Client: The target is a bacterial putative restriction endonuclease domain-containing protein: MRPDWVCEVLSPSTARNHRVKKMRVYQRCGVPHYWIVDPEDQTLTVHRWTSEGYLLVLAAERGERVRAEPFGEVELEMDALFGDEAT

The starting minibinder is: SLAAILLAVIRLIRLAIRAVRKGNKKVKEEEEIEEEGVIIYLTAFPDDPDDPDFDIVLTIRRR

Computed backbone of the complex, before any changes:
């Protein structure tokens, strides 16, 4: 069963090795949209599937307002993800 | 529509961030956006029982 969107929220200590394995699985399955949220760095990276590999289409950090695929019609405030004071 | 899905995604990502900060591997959630025909799943993903750490993975599937 293939999801239409996957987001990984990283833990502090294991993200690098598991991320490579998971990205390879998602690429093989053709998952169209793939997000990586790093709570330590307070960043979001958005990837779009292509047959040649995932294309990084957005990198954003706390304090920014972005339009992130597949939700590009709606503005996302990064503080809504990471900042307690923004809510 | 997309706004409703994104609001749910934001809420679940915030839950996931809290879970990883606390080391909570037992987190599982399911939220259905009925008017969009989608379900959002949230679960911890350990791939090795000897590994003390985990990531949280969110997925969207069509009903």
């Amino acid at each position: 069963m293939r999801p239409d969107w996957v987001c990984e929220v990283l833990s502090p200590s294991t993200a690098r090795n598991h991320r490579v394995k998971k990205m390879r699985v998602y690429q093989r399955c053709g998952v169209p949209h793939y997000w990586i949220v790093d709570p330590e760095d307070q960043t979001l990276t958005v990837h779009r599937w292509t047959s040649e590999g995932y294309l990084l289409v957005l990198a954003a950090e706390r304090g920014e307002r972005v339009r992130a695929e597949p939700f590009g019609e709606v503005e996302l405030e990064m503080d809504a993800l990471f900042g307690d004071e923004a809510t | 529509s997309l706004a409703a899905i994104l609001l749910a995604v934001i809420r679940l990502i915030r839950l996931a961030i809290r879970a990883v900060r606390k080391g909570n591997k037992k987190v599982k959630e399911e939220e259905e956006i009925e008017e969009e025909g989608v379900i959002i799943y949230l679960t911890a993903f350990p791939d090795d029982p000897d590994d003390p750490d985990f990531d949280i993975v969110l997925t969207i599937r069509r009903r």

Consultant: All structures and binding outcomes here are computational predictions, not measurements.

Client: What does L6V+I10F+R14Y+I56K do to the binder?

Consultant: Predicted affinity falls sharply, so the starting design remains the parent. In the binder's helix, F10 reaches toward target W35 and F71, while Y14 loses arginine's bonds to target A80 and D84. In its third strand, K56 no longer pairs with the backbone of target V9. The binder shifts, and no single substitution can be blamed.

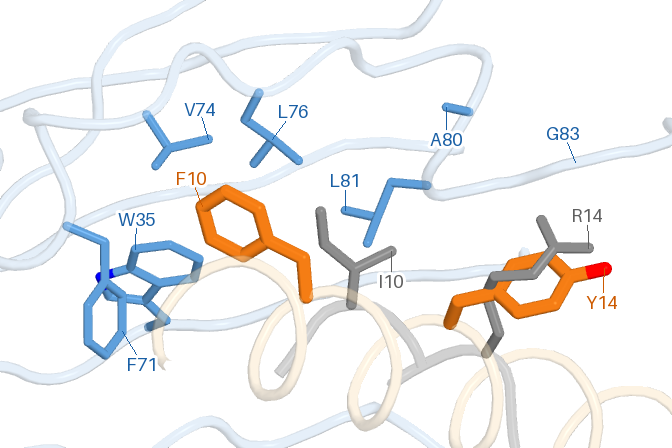
I10F and R14Y near target W35, F71, A80 and L81, with old side chains gray, new ones orange and target residues blue. In every panel, a dashed line is a polar contact in that particular model; the description keeps to bonds found in a majority of the models.

Client: How about I10E+D55H?

Consultant: Predicted affinity is lower, and the parent stays. E10 puts a charge against the target's hydrophobic L76 and L81, which is probably costly. H55 hydrogen-bonds to target E8 but gives up the salt bridge to target K22, and the binder moves.

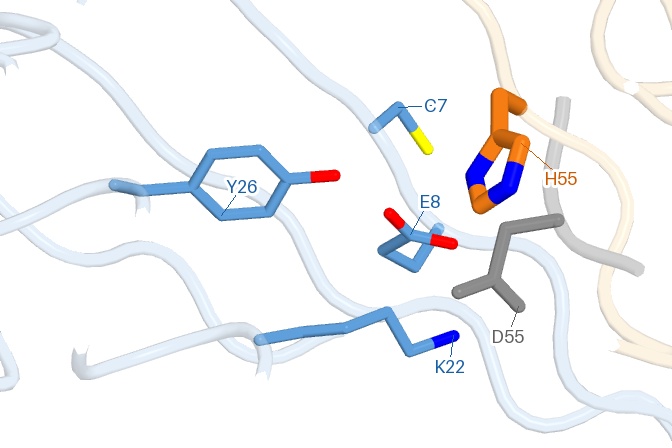
D55H near target E8 and K22, with the old binder overlaid on the new pose.

Client: And L6H+R61N?

Consultant: Predicted affinity is essentially unchanged, so neither is kept. H6 touches target F71 and V74 as leucine does, and N61 holds on to target P3 while losing M1.

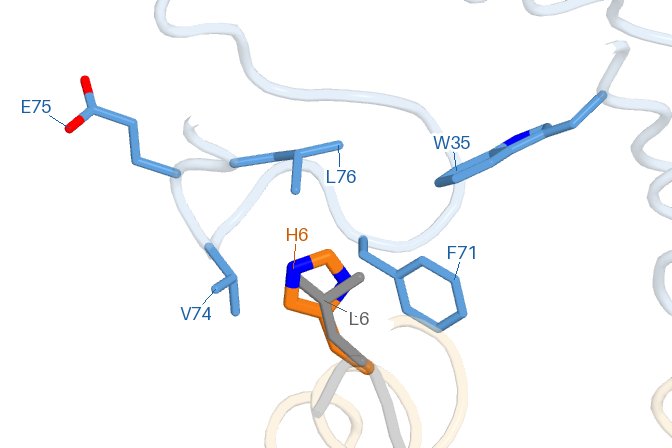
L6H beside target F71 and V74.

Client: What happens with F45Y+L58I+I60K+R61I?

Consultant: Predicted affinity falls, and the set is dropped. Y45 still meets target K22, but the binder's third strand loses backbone hydrogen bonds from position 58 to target C7 and from 60 to target D4 and W5. I61 also lets go of target M1 and P3. Weakened strand pairing is a likely cause.

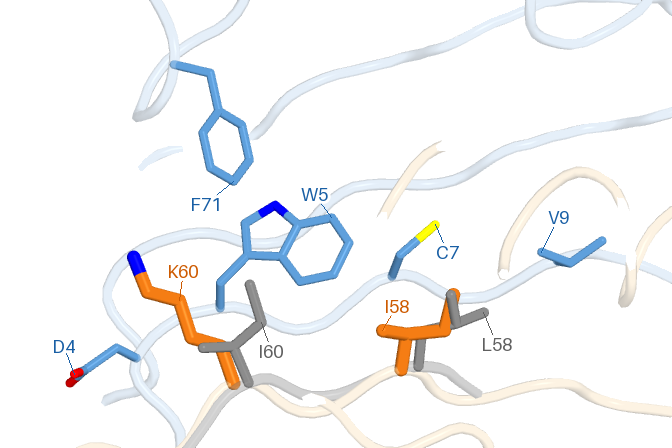
L58I and I60K near target D4, W5 and C7.

Client: What about D53N?

Consultant: Predicted affinity holds level, as does the parent. This binder loop residue trades its hydrogen bond to target S13 for simple contact, suggesting the bond is dispensable.

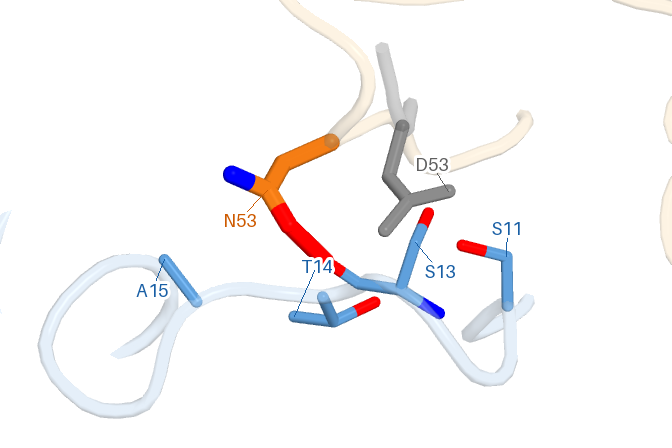
D53N beside target S13.

Client: How does L2R+V9L+A16M+L58W fare?

Consultant: Predicted affinity is much lower, so it is set aside. R2 gains a salt bridge to target E73, but W58 loses contact with target W5. L9 and M16 keep their partners while adding bulk, so crowding between the binder and target is plausible.

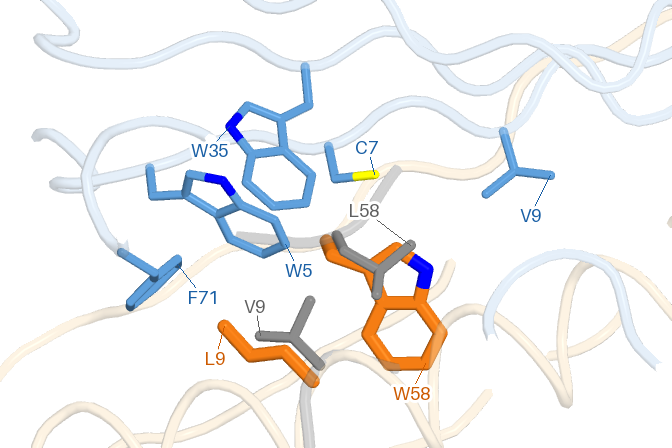
L58W and V9L near target W5, C7 and F71.

Client: And I10V+D55E?

Consultant: There is little change in predicted affinity, and neither is retained. The smaller V10 touches target L81 but no longer L76 or A80. E55 preserves both the salt bridge to target K22 and the like-charge approach to target E8.

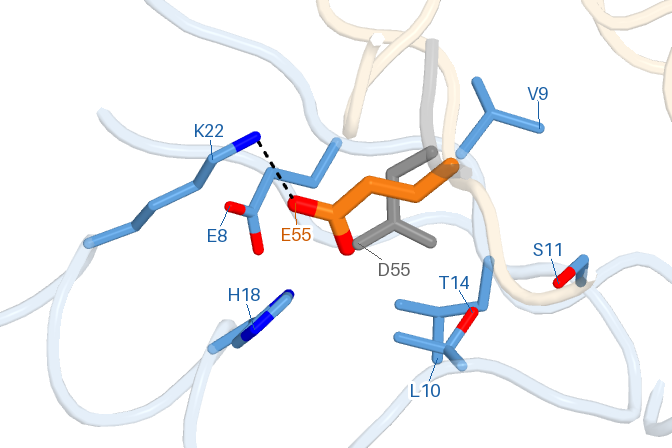
D55E near target E8 and K22.

Client: What comes of I39S+D55S+L58I+T59A?

Consultant: Predicted affinity is about the same, leaving the parent in place. S55 hydrogen-bonds to target E8 and K22, so a charge seems optional there. I58 keeps the backbone bond to target C7 this time, A59 still meets target P3, and binder position 39 makes no lasting target contact either way.

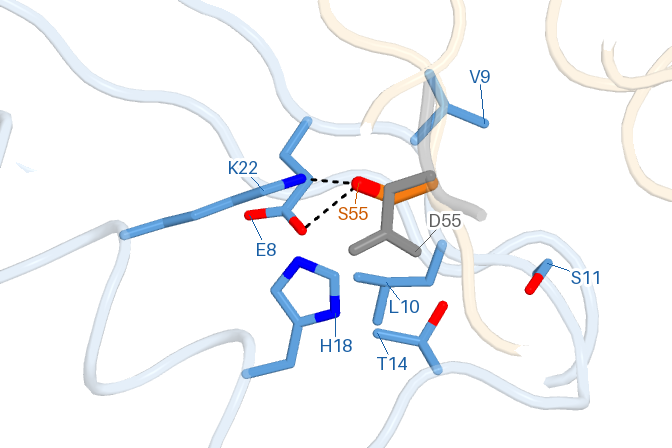
D55S near target E8 and K22.

Client: What about I17R+V20I+D47H+L58I?

Consultant: Predicted affinity rises, and this becomes the parent. In the helix, R17 keeps isoleucine's contacts with target P39 and F82 and adds hydrogen bonds to the backbone of target L81 and G83. Arginine can do both, with its long nonpolar stem and polar tip. I20 extends to target S11, loop residue H47 newly meets target A15 and H18, and I58 preserves leucine's contacts. The credit cannot be divided among them.

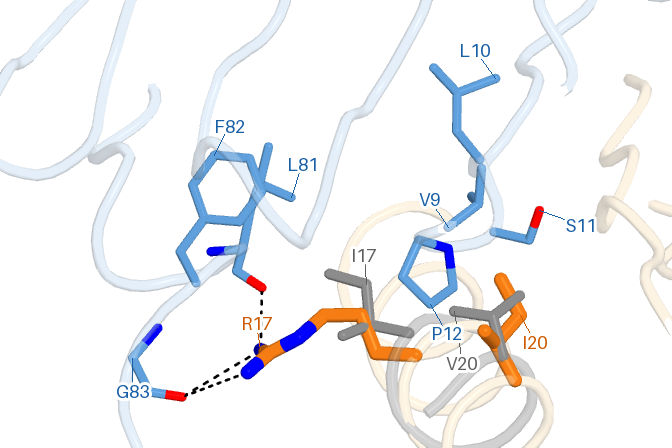
I17R and V20I near target V9, S11, L81, F82 and G83.

Client: And I56V?

Consultant: Predicted affinity is higher, so V56 joins the parent. Its backbone pairs with target V9 as before, and neighboring binder D55 gains contact with target T14. The smaller, strand-favoring valine may fit more comfortably, though the contacts hardly explain the gain.

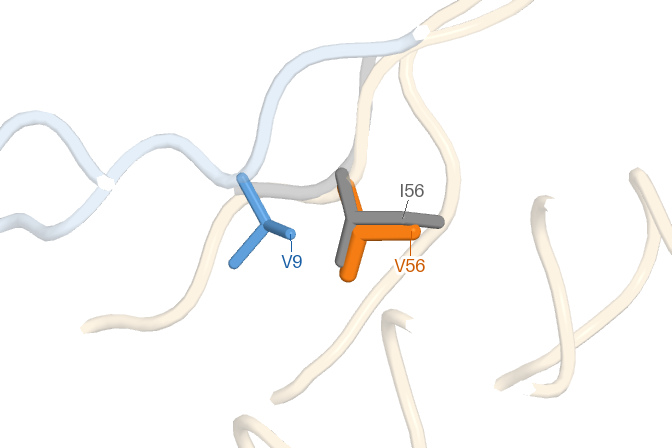
I56V beside target V9.

Client: What does I13W do?

Consultant: Predicted affinity falls steeply, and I13 stays. That helix isoleucine sits among target C7, V9, W35, V37 and L81. Tryptophan reaches target F82 but loses C7 and W35, while binder A16 and I20 come away from target V9. The ring is probably too large for this hydrophobic pocket.

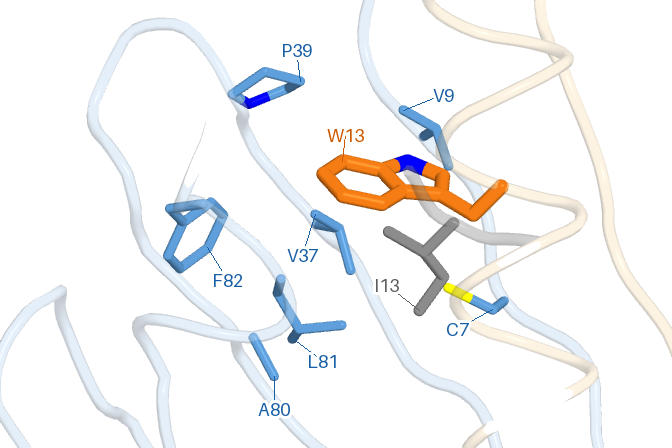
I13W among target C7, V9, V37, L81 and F82.

Client: How about I60L?

Consultant: Predicted affinity barely moves, so the parent keeps I60. Leucine maintains the backbone pairing with target D4 and W5 and also touches target F71, to no evident benefit.

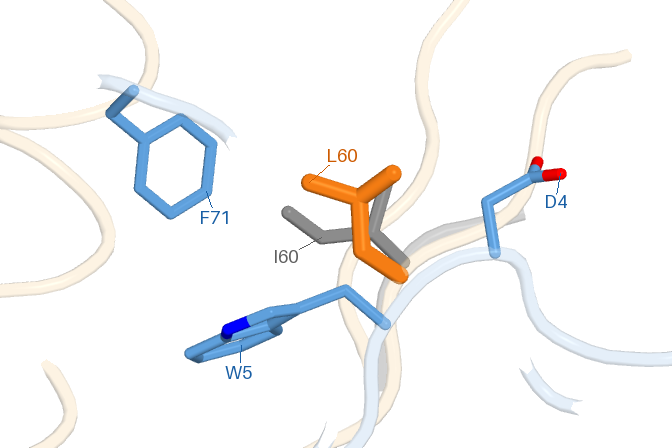
I60L near target D4, W5 and F71.

Client: What happens with L2A+A3K+R14L+I58T?

Consultant: Predicted affinity is far lower, and none is carried forward. A2 and K3 lie against target E73 and V74, respectively. L14 cannot reproduce arginine's hydrogen bonds to the backbone of target A80 and G83. T58 bonds to the backbone of target D4 and W5 instead of C7, and the binder shifts. Either the lost helix bonds or the altered pairing could be responsible.

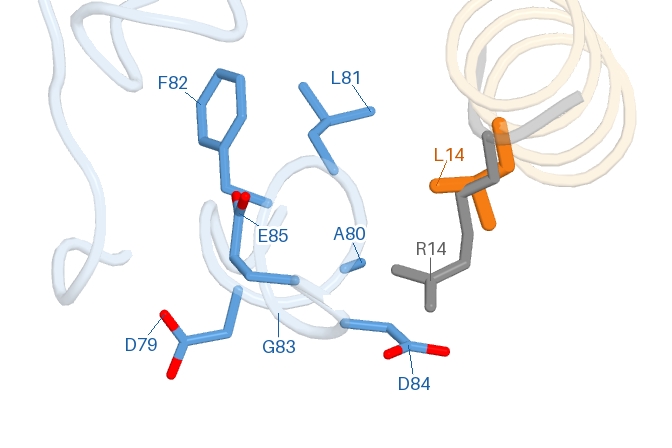
R14L near target A80, L81 and G83.

Client: And L6A?

Consultant: Predicted affinity is much the same, and the parent is unchanged. Even alanine reaches target F71 and V74, so this helix position seems undemanding.

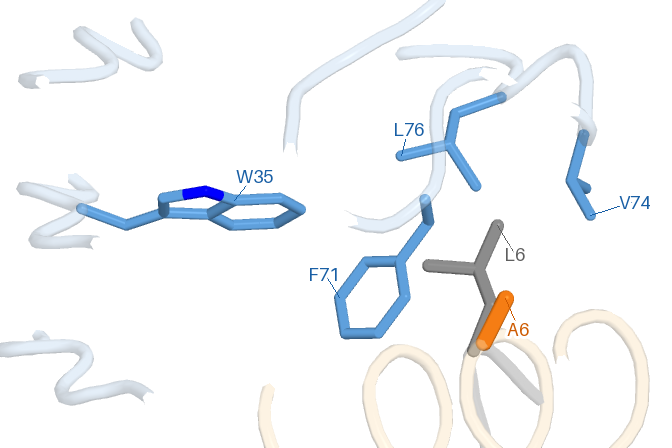
L6A beside target F71 and V74.

Client: What about F45L+I58F?

Consultant: This round brings a large fall in predicted affinity, so both are discarded. L45, in the binder's second strand, loses target K22. F58 bonds to the backbone of target W5 rather than C7. Together with the earlier tryptophan, this hints that aromatic bulk suits position 58 poorly, though neither comes alone.

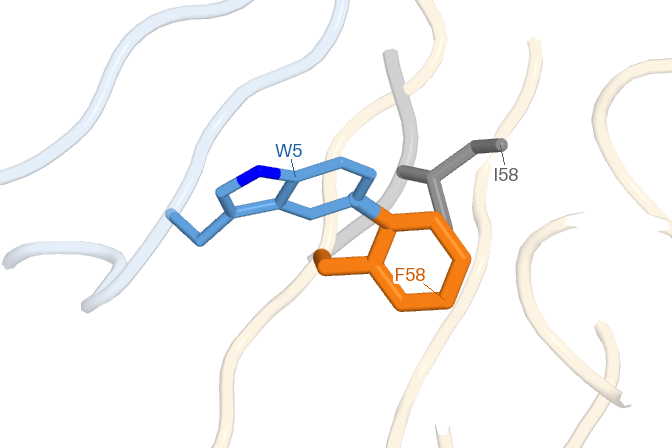
I58F beside target W5, with the old binder overlaid on the new pose.

Client: And D48N?

Consultant: Predicted affinity stays level, and D48 remains. This loop aspartate only grazes target H18, and asparagine makes no lasting contact, so little seems at stake.

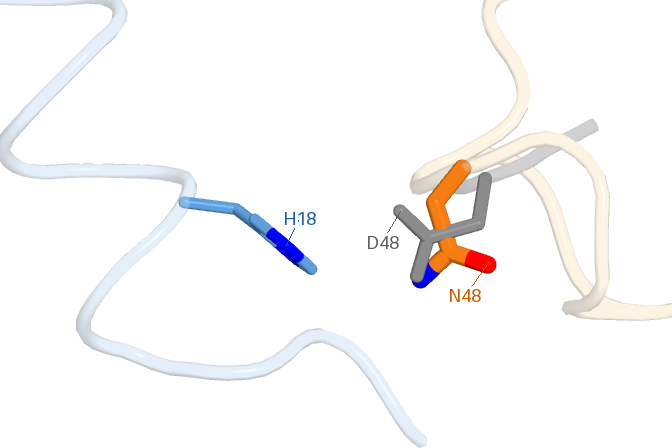
D48N near target H18.

Client: How does F45E+R61F fare?

Consultant: Predicted affinity rises, making this the parent. E45 takes over the salt bridge to target K22 from binder D55, despite lying near the like-charged target E8. F61 gives up a hydrogen bond to the backbone of target M1 but spreads its ring along target M1, R2 and P3. Either substitution, or both, may supply the gain.

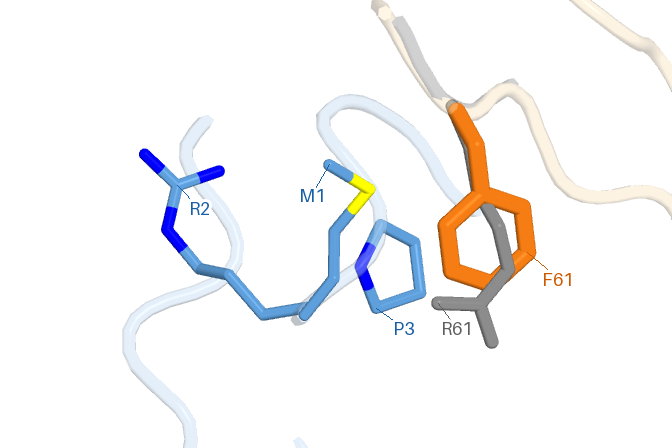
R61F against target M1, R2 and P3.

Client: What does I13K do?

Consultant: Predicted affinity falls heavily, so I13 is retained. Lysine touches target L81 but loses C7, V9, W35 and V37. Its charge probably keeps it out of the nonpolar pocket.

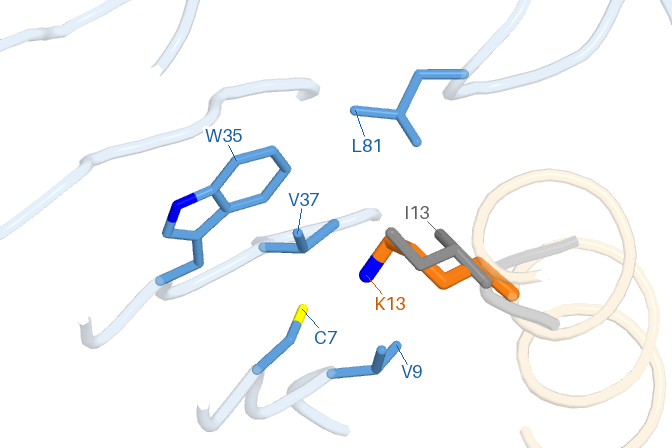
I13K near target C7, V9, W35, V37 and L81.

Client: Which design is best overall?

Consultant: The one carrying I17R+V20I+F45E+D47H+I56V+L58I+R61F, with a confidently modelled interface and much higher predicted affinity than the start: SLAAILLAVIRLIRLARRAIRKGNKKVKEEEEIEEEGVIIYLTAEPHDPDDPDFDVVITIFRR

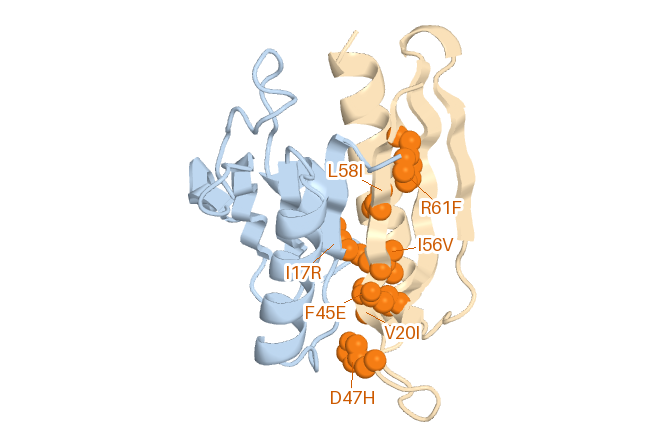
The final complex, with the target pale blue, the binder pale orange and side chains that differ from the start as orange spheres.

Client: What does this target want from a binder?

Consultant: The predictions favor a helix covering its hydrophobic patch and a strand pairing with the backbone of target D4, W5, C7 and V9.

In the binder's helix, the clearest preference is isoleucine at 13, where both tryptophan and lysine sharply lower predicted affinity. Position 10 appears to suit an aliphatic side chain. Arginines at 14 and 17 bond to the target backbone around A80 to G83, although their value is inferred from combined substitutions. Position 6 is tolerant.

In the binder's pairing strand, the predictions favor valine at 56 and accept leucine or isoleucine at 58 and 60. Phenylalanine at 61, covering the target's N-terminus, is favored jointly with glutamate at 45 in the second strand, facing target K22.

They argue against bulk or charge at binder position 13 and, more tentatively, against lysine at 56 or 60, aromatic or polar side chains at 58, and removing the arginine at 14.